Interviewer: Which surface of the target does this minibinder cover?

Designer: It covers an exposed strand edge and neighbouring hydrophobic side chains near the C-terminal end of a pentapeptide repeat-containing protein from unclassified Candidatus Peregrinibacteria. All structures and binding effects here are predicted, not measured.

Interviewer: The target sequence is: MDVDAFIKFIETNDVLTGKFEFCRNEDLMDLDFVNKRFVDFELRGGDYASGSFINCTFDRVLFKDLTLVGVSFGNCDFIDCKLSNVESDFSLSNCRIGHFTTTQESF

The starting binder is: PPGDRPVILEGRLTKRSSVKIQMNPGYTKEQIEEALRFLKALGEQTKQKEPDEEPVFLYRYKDEDEETWRPLEELLELLQ

The predicted pose of the binder on its target:
């Protein structure tokens, strides 16, 4: 799925599920995601720098091999999420951080 | 009382990389513990990539000067 199709998918749905993969440097910067519910959602790759997630729910979401530099999460809930190889800096304001795990990368 | 003042929690994962969590008044000890576990998990991932960097976990009250960072676990000792 290309970037424009991904953005339209996000914009036209309030509850989102799926597995999405981009190159790590794919330009997804300066995007604002508002009032979305991500459920059983895999986000692999992409550069989301300087964007925001406002009033979102992340229920069983994987964030893998992506960049969150300058990203803010406001009024978000994180439930059973996983982060692996995610580049910071990012900030959370008024977020609920439920049970959280890291993805195993041992070999 | 500690729970009545807005706080900023910070996980300094490397010298150049950090994550901040801002919490409005009304937060509980359990919420601070959950946030600390989250920051520690990020620190463990970073340590696998940069083993010479030791993560540091801090807090300050939002209404204080930015120079007033304290060990995050001291906030837990103040909360009930």
């Amino acid at each position: 799925m290309d970037v424009d199709a991904f953005i339209k998918f996000i914009e036209t749905n309030d509850v989102l599920t799926g597995k999405f993969e981009f190159c790590r440097n794919e330009d997804l910067m300066d995007l604002d995601f508002v009032n979305k519910r991500f459920v059983d959602f895999e986000l692999r790759g992409g550069d989301y720098a300087s964007g925001s997630f406002i009033n979102c729910t992340f229920d069983r979401v994987l964030f893998k091999d992506l960049t969150l530099v300058g990203v803010s999460f406001g009024n978000c809930d994180f439930i059973d999420c996983k982060l692996s190889n995610v580049e910071s800096d990012f900030s959370l304001s008024n977020c609920r951080i439920g049970h959280f795990t890291t993805t195993q990368e041992s070999f | 009382p500690p729970g009545d003042r807005p706080v900023i929690l910070e996980g300094r994962l490397t010298k150049r990389s950090s994550v901040k969590i801002q919490m409005n008044p009304g937060y509980t000890k359990e919420q601070i513990e959950e946030a600390l576990r989250f920051l520690k998990a990020l620190g463990e991932q970073t340590k696998q990539k940069e083993p010479d960097e030791e993560p540091v976990f801090l807090y300050r009250y939002k209404d204080e000067d930015e120079e007033t960072w304290r060990p995050l676990e001291e906030l837990l000792e103040l909360l009930q």

How do they meet?

Designer: The binder's second strand pairs with the backbone of target Phe90, Leu92 and Asn94, while its first helix lies against target Phe90, Ile97, Phe100 and Thr102.

Interviewer: The first candidate changes the binder by Arg16Asn in a loop, plus Phe38Thr and Leu42Met in that helix. What happens?

Designer: Computed binding goes down sharply, and no reliable pose emerges. Binder Phe38 normally rests on target Phe90, Ile97 and Phe100, whereas Arg16 and Leu42 only graze the target. Losing the aromatic ring is a plausible cause, but it isn't isolated.

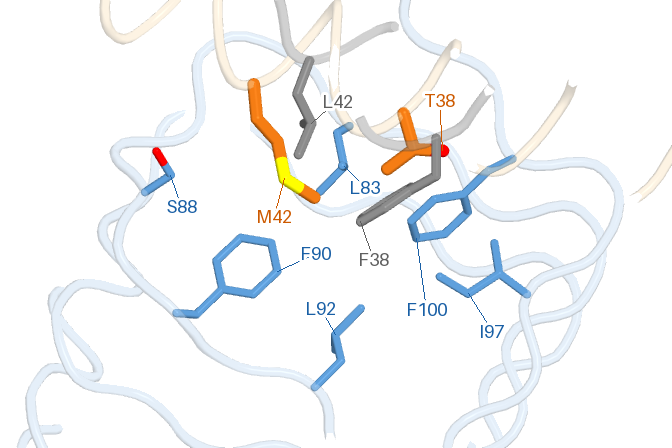
Phe38Thr and Leu42Met near target Phe90, Ile97 and Phe100, with old side chains gray, new ones orange and target residues blue. Here and below, any dashes link polar atoms that lie close in one sampled model; the discussion ignores those that don't recur across predictions.

Interviewer: What about Ala41Gly, in the same helix?

Designer: Computed binding goes up, making this the working design. The alanine's packing against target Thr102 gives way to a backbone hydrogen bond, and binder Gln45 gains a bond to Thr102's backbone. Removing the methyl group may let the helix settle closer.

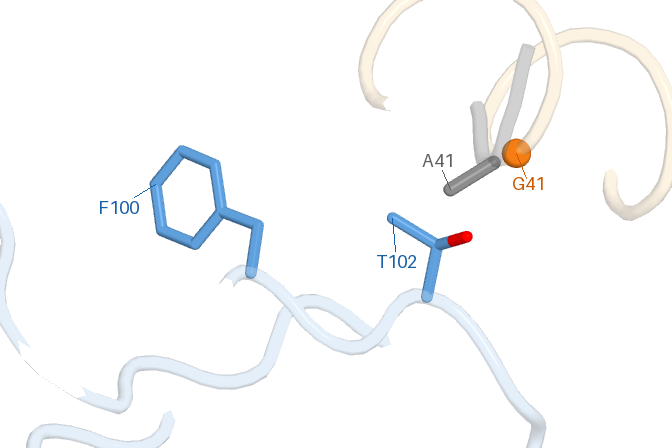
Ala41Gly beside target Phe100 and Thr102.

Interviewer: And Arg16Phe with Val19Tyr in the second strand and Glu34Arg in the helix?

Designer: That sends computed binding far down, leaving no dependable placement. Binder Val19 sits against target Phe90, where a tyrosine may be too bulky, though the other two changes could contribute.

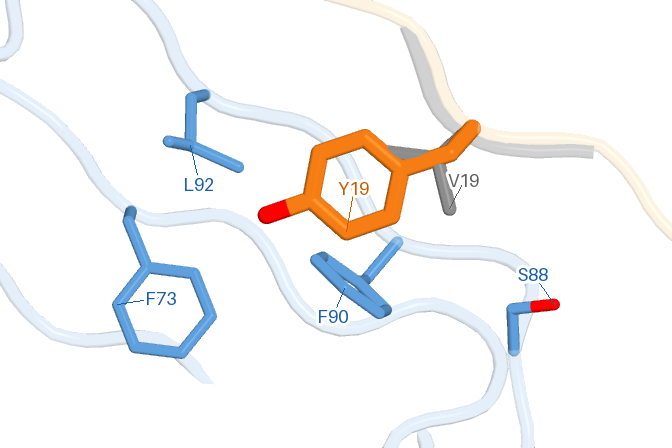
Val19Tyr, laid onto the earlier design's pose, near target Ser88, Phe90 and Leu92.

Interviewer: How does Leu13Tyr do alone, in the first strand?

Designer: Computed binding drops steeply. The leucine just brushes target Ser88, and the tyrosine finds no lasting contact. So small a difference doesn't explain the drop.

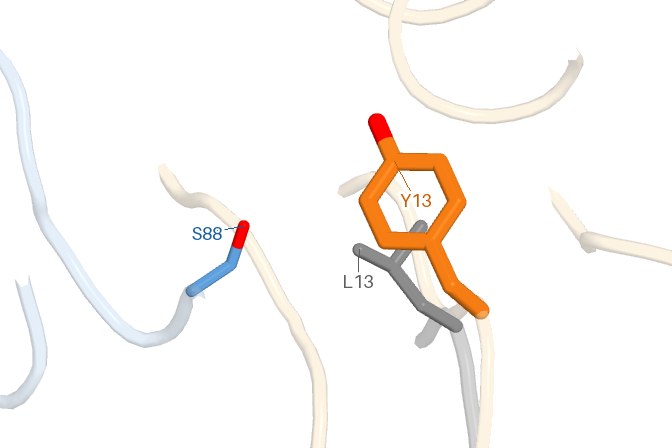
Leu13Tyr near target Ser88.

Interviewer: Suppose Ser18Ala in the second strand accompanies Gln45His in the helix.

Designer: Computed binding goes down a long way. Binder position 18 keeps its backbone bond to target Asp89. Histidine trades the glutamine's bonds to the target backbone at Leu83 and Thr102 for one at Asn85, and leans on Gln104 instead of Thr102. That shift may be costly, but the alanine can't be excluded.

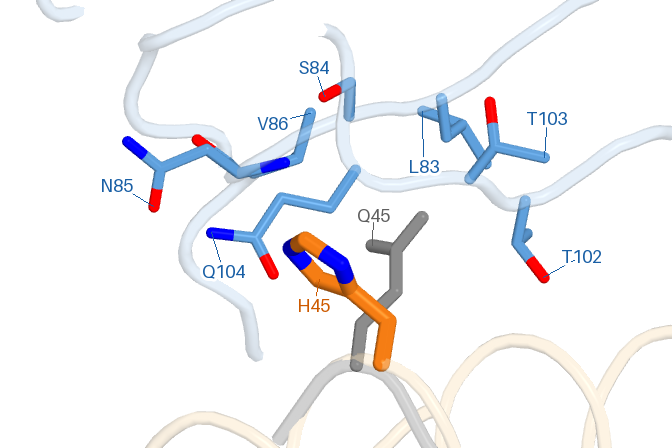
Gln45His among target Leu83, Asn85, Thr102 and Gln104.

Interviewer: What comes of Val19Ala with Leu42Phe?

Designer: A large fall in computed binding, with no trustworthy pose. Both binder positions lie near target Phe90. Alanine may leave a gap there, or phenylalanine may crowd a spot that leucine only skims.

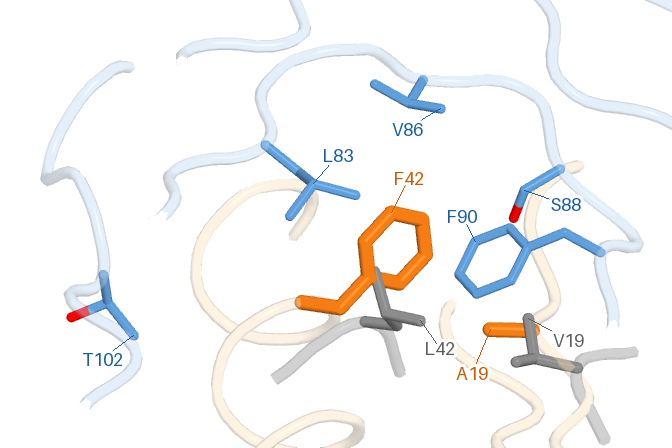
Leu42Phe and Val19Ala near target Leu83, Phe90 and Thr102.

Interviewer: And Ile21Ala, in the second strand, with Phe38Ile?

Designer: Computed binding again goes far down, and the binder can't be placed with confidence. Its Ile21 covers target Leu92 and Ile97, while Phe38 reaches Leu83, Phe90, Ile97, Phe100 and Thr102. Both replacements are hydrophobic, suggesting that size and shape matter too.

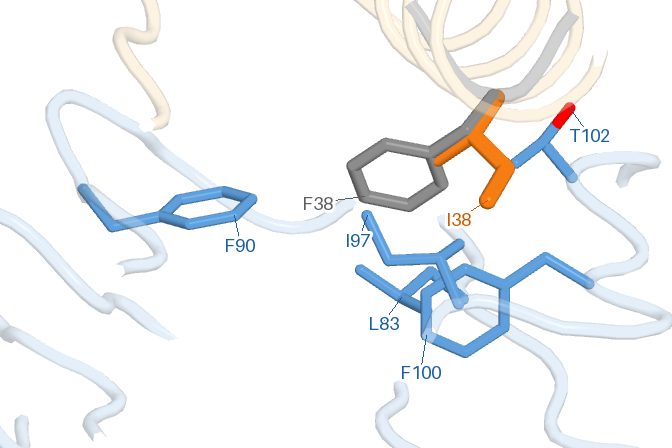
Phe38Ile, laid onto the earlier design's pose, near target Phe90, Ile97 and Phe100.

Interviewer: How about two loop changes, Pro6Glu and Glu50Tyr?

Designer: Computed binding goes up greatly, and both join the working design. Neither position holds a steady target contact before or after. Elsewhere, binder Ser17 swaps its bond to target Ser88 for packing on Asp89, Val19 meets target Ser88, and Gln22 adds a bond to target Asn94's backbone. The effect may be indirect, and neither change can take sole credit.

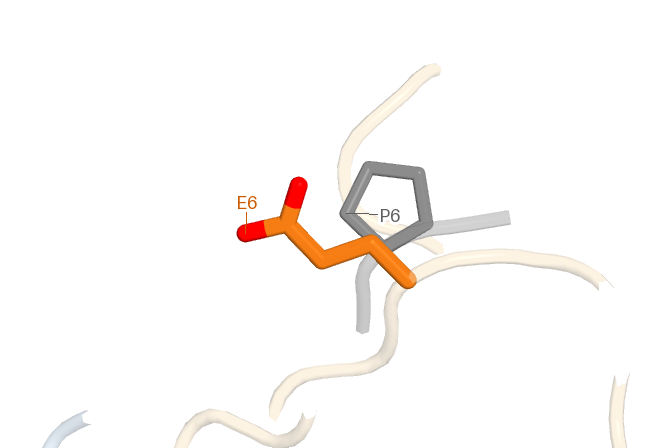
Pro6Glu, with no target residue close enough to draw.

Interviewer: What do Leu13Lys, Lys20Glu and Glu44Lys do together?

Designer: They bring computed binding down heavily. Binder Lys13 gains a hydrogen bond to target Ser88, position 20 keeps its backbone pairing, and helix position 44 stays unengaged. Despite other new bonds, binder Ser17, Ser18 and Val19 lose their respective packing on target Asp89, backbone pairing with Phe90 and packing on Ser88. That end of the strand seems to loosen.

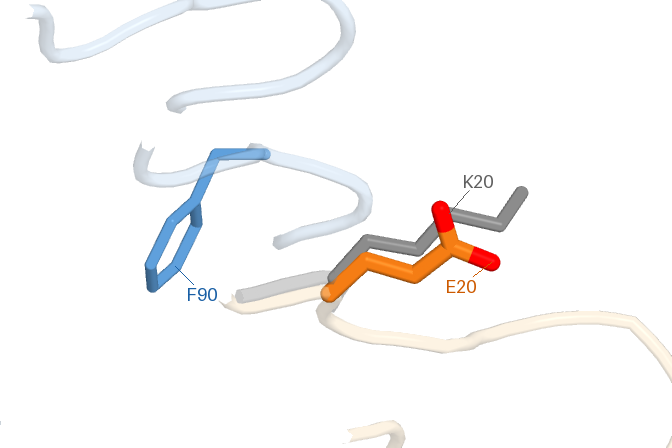
Lys20Glu beside target Phe90.

Interviewer: And Gln22Glu alone, in the second strand?

Designer: Down goes computed binding, by a wide margin. Backbone pairing with target Leu92 and Asn94 survives, but the extra bond to Asn94's backbone disappears, plausibly because glutamate lacks glutamine's amide hydrogen donor. The same contacts at binder positions 17 to 19 go too.

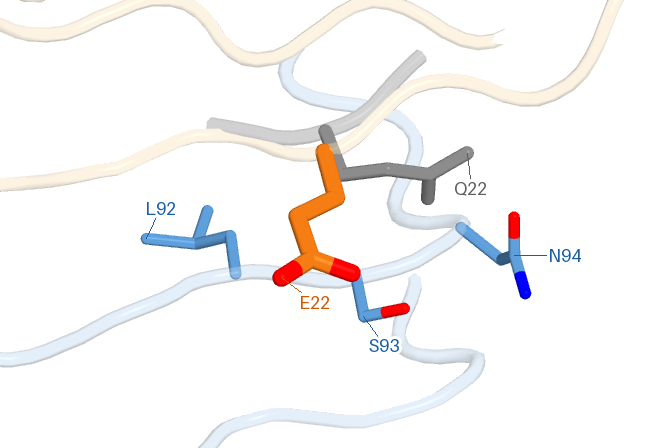
Gln22Glu beside target Leu92, Ser93 and Asn94.

Interviewer: What about Gln22His, with Gln48Lys in the helix?

Designer: Computed binding goes down, though less drastically. Histidine also loses the extra bond to target Asn94, and those strand contacts vanish again. It can donate a hydrogen bond, so reach or geometry may be the issue. Binder position 48 also gives up a faint contact with target Gln104.

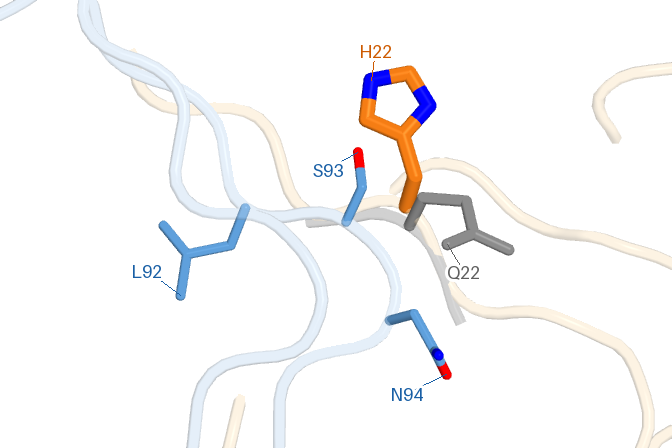
Gln22His beside target Leu92, Ser93 and Asn94.

Interviewer: How does a candidate with Gln31Glu and Leu78Glu fare, one in each helix?

Designer: Computed binding is about level, so neither is kept. Both positions stay off the target, and a new salt bridge between binder Lys49 and target Glu87 brings no evident net gain.

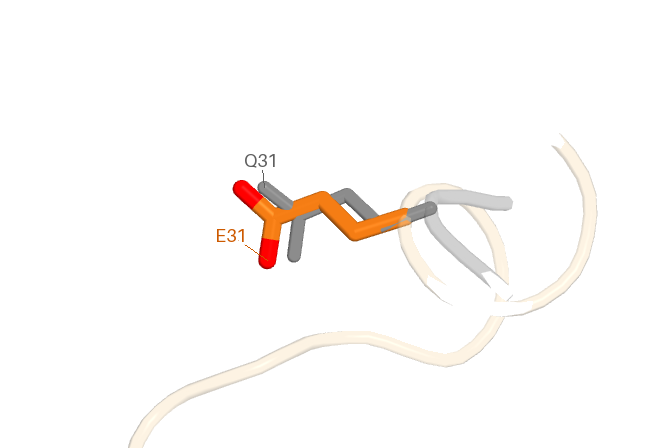
Gln31Glu, with no target residue near enough to show.

Interviewer: What happens with Ser17Arg in the second strand, plus Glu34Asp and Gln45Met in the first helix?

Designer: Computed binding goes up, and the working design takes all three. Binder Arg17 stretches over target Val69 and Asp89 and forms a salt bridge with Glu87, a natural match for an acidic patch. Met45 exchanges a hydrogen bond for packing on target Leu83, Ser84 and Val86, while Asp34 stays marginal. Binder Lys49 and Tyr50 also engage target Glu87, and Gln48 meets target Gln104, although Ser18 loses its bond to target Asp89. The individual contributions can't be separated.

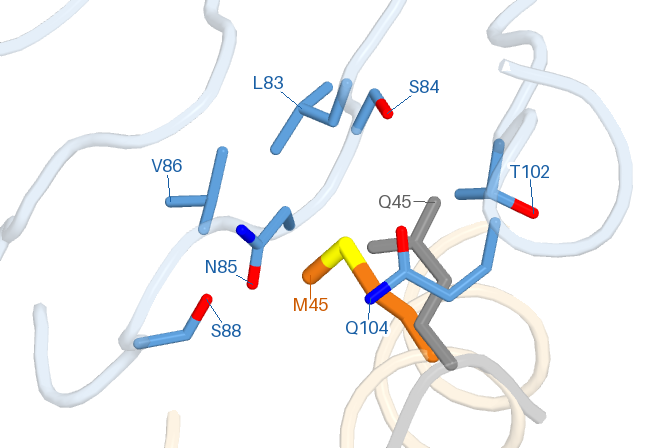
Gln45Met near target Leu83, Ser84 and Val86.

Interviewer: And Ile21Ser by itself?

Designer: Computed binding falls sharply. Serine still touches target Leu92 but no longer reaches Ile97, and contacts at binder positions 17 to 19 thin out. A small polar group probably covers this hydrophobic pair poorly.

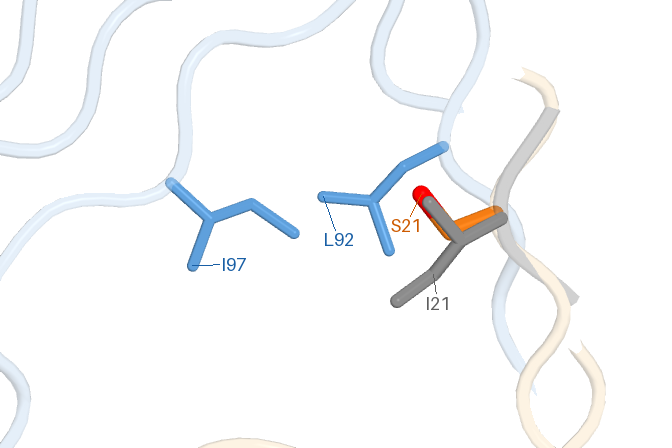
Ile21Ser beside target Leu92 and Ile97.

Interviewer: What does Gln48Lys do on its own?

Designer: Computed binding hardly moves, and glutamine stays. Packing against target Gln104 fades to a light touch, so that contact seems dispensable. This hints that histidine drove the earlier paired loss, though the working design differed then.

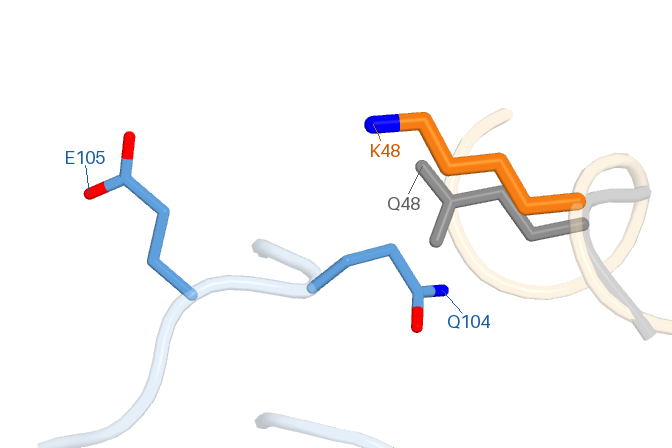
Gln48Lys near target Gln104 and Glu105.

Interviewer: What about Arg17Ile, Ile21Glu and Gln48His?

Designer: Computed binding goes down severely, with no credible pose. Isoleucine can't keep the salt bridge to target Glu87, and glutamate would put a charge against target Leu92 and Ile97. Either could hurt, but no change is isolated.

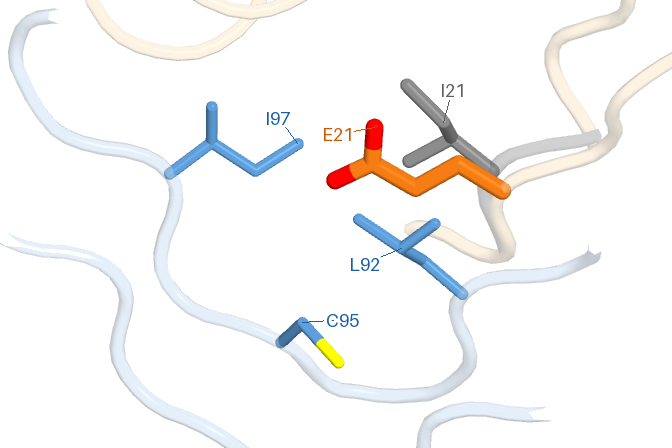
Ile21Glu, laid onto the earlier design's pose, near target Leu92, Cys95 and Ile97.

Interviewer: Which design comes out best overall?

Designer: The one carrying Pro6Glu, Ser17Arg, Glu34Asp, Ala41Gly, Gln45Met and Glu50Tyr. Its computed binding is far above the start's, and its interface is predicted with confidence.

Its sequence is: PPGDREVILEGRLTKRRSVKIQMNPGYTKEQIEDALRFLKGLGEMTKQKYPDEEPVFLYRYKDEDEETWRPLEELLELLQ

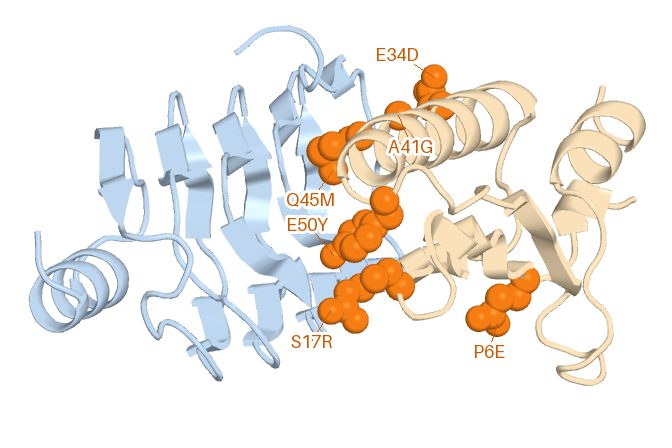
The whole final complex, with the target pale blue, the binder pale orange and side chains that differ from the start as orange spheres.

Interviewer: So what does this target want from a binder?

Designer: The predictions favor a strand whose positions 18, 20 and 22 pair with the backbone of target Phe90, Leu92 and Asn94, with glutamine at 22 adding a side-chain bond. They favor closely fitting hydrophobic groups, binder Val19, Ile21 and Phe38, over target Phe90, Leu92, Ile97 and Phe100, and glycine at 41 beside target Thr102.

With less certainty, since the changes come in groups, they favor methionine at binder position 45 against target Leu83 and Val86, and binder Arg17, Lys49 and Tyr50 around target Glu87. They disfavor a small polar residue at binder position 21, glutamate at 22 and tyrosine at 13, as well as every combination tried that resizes Val19 or Phe38.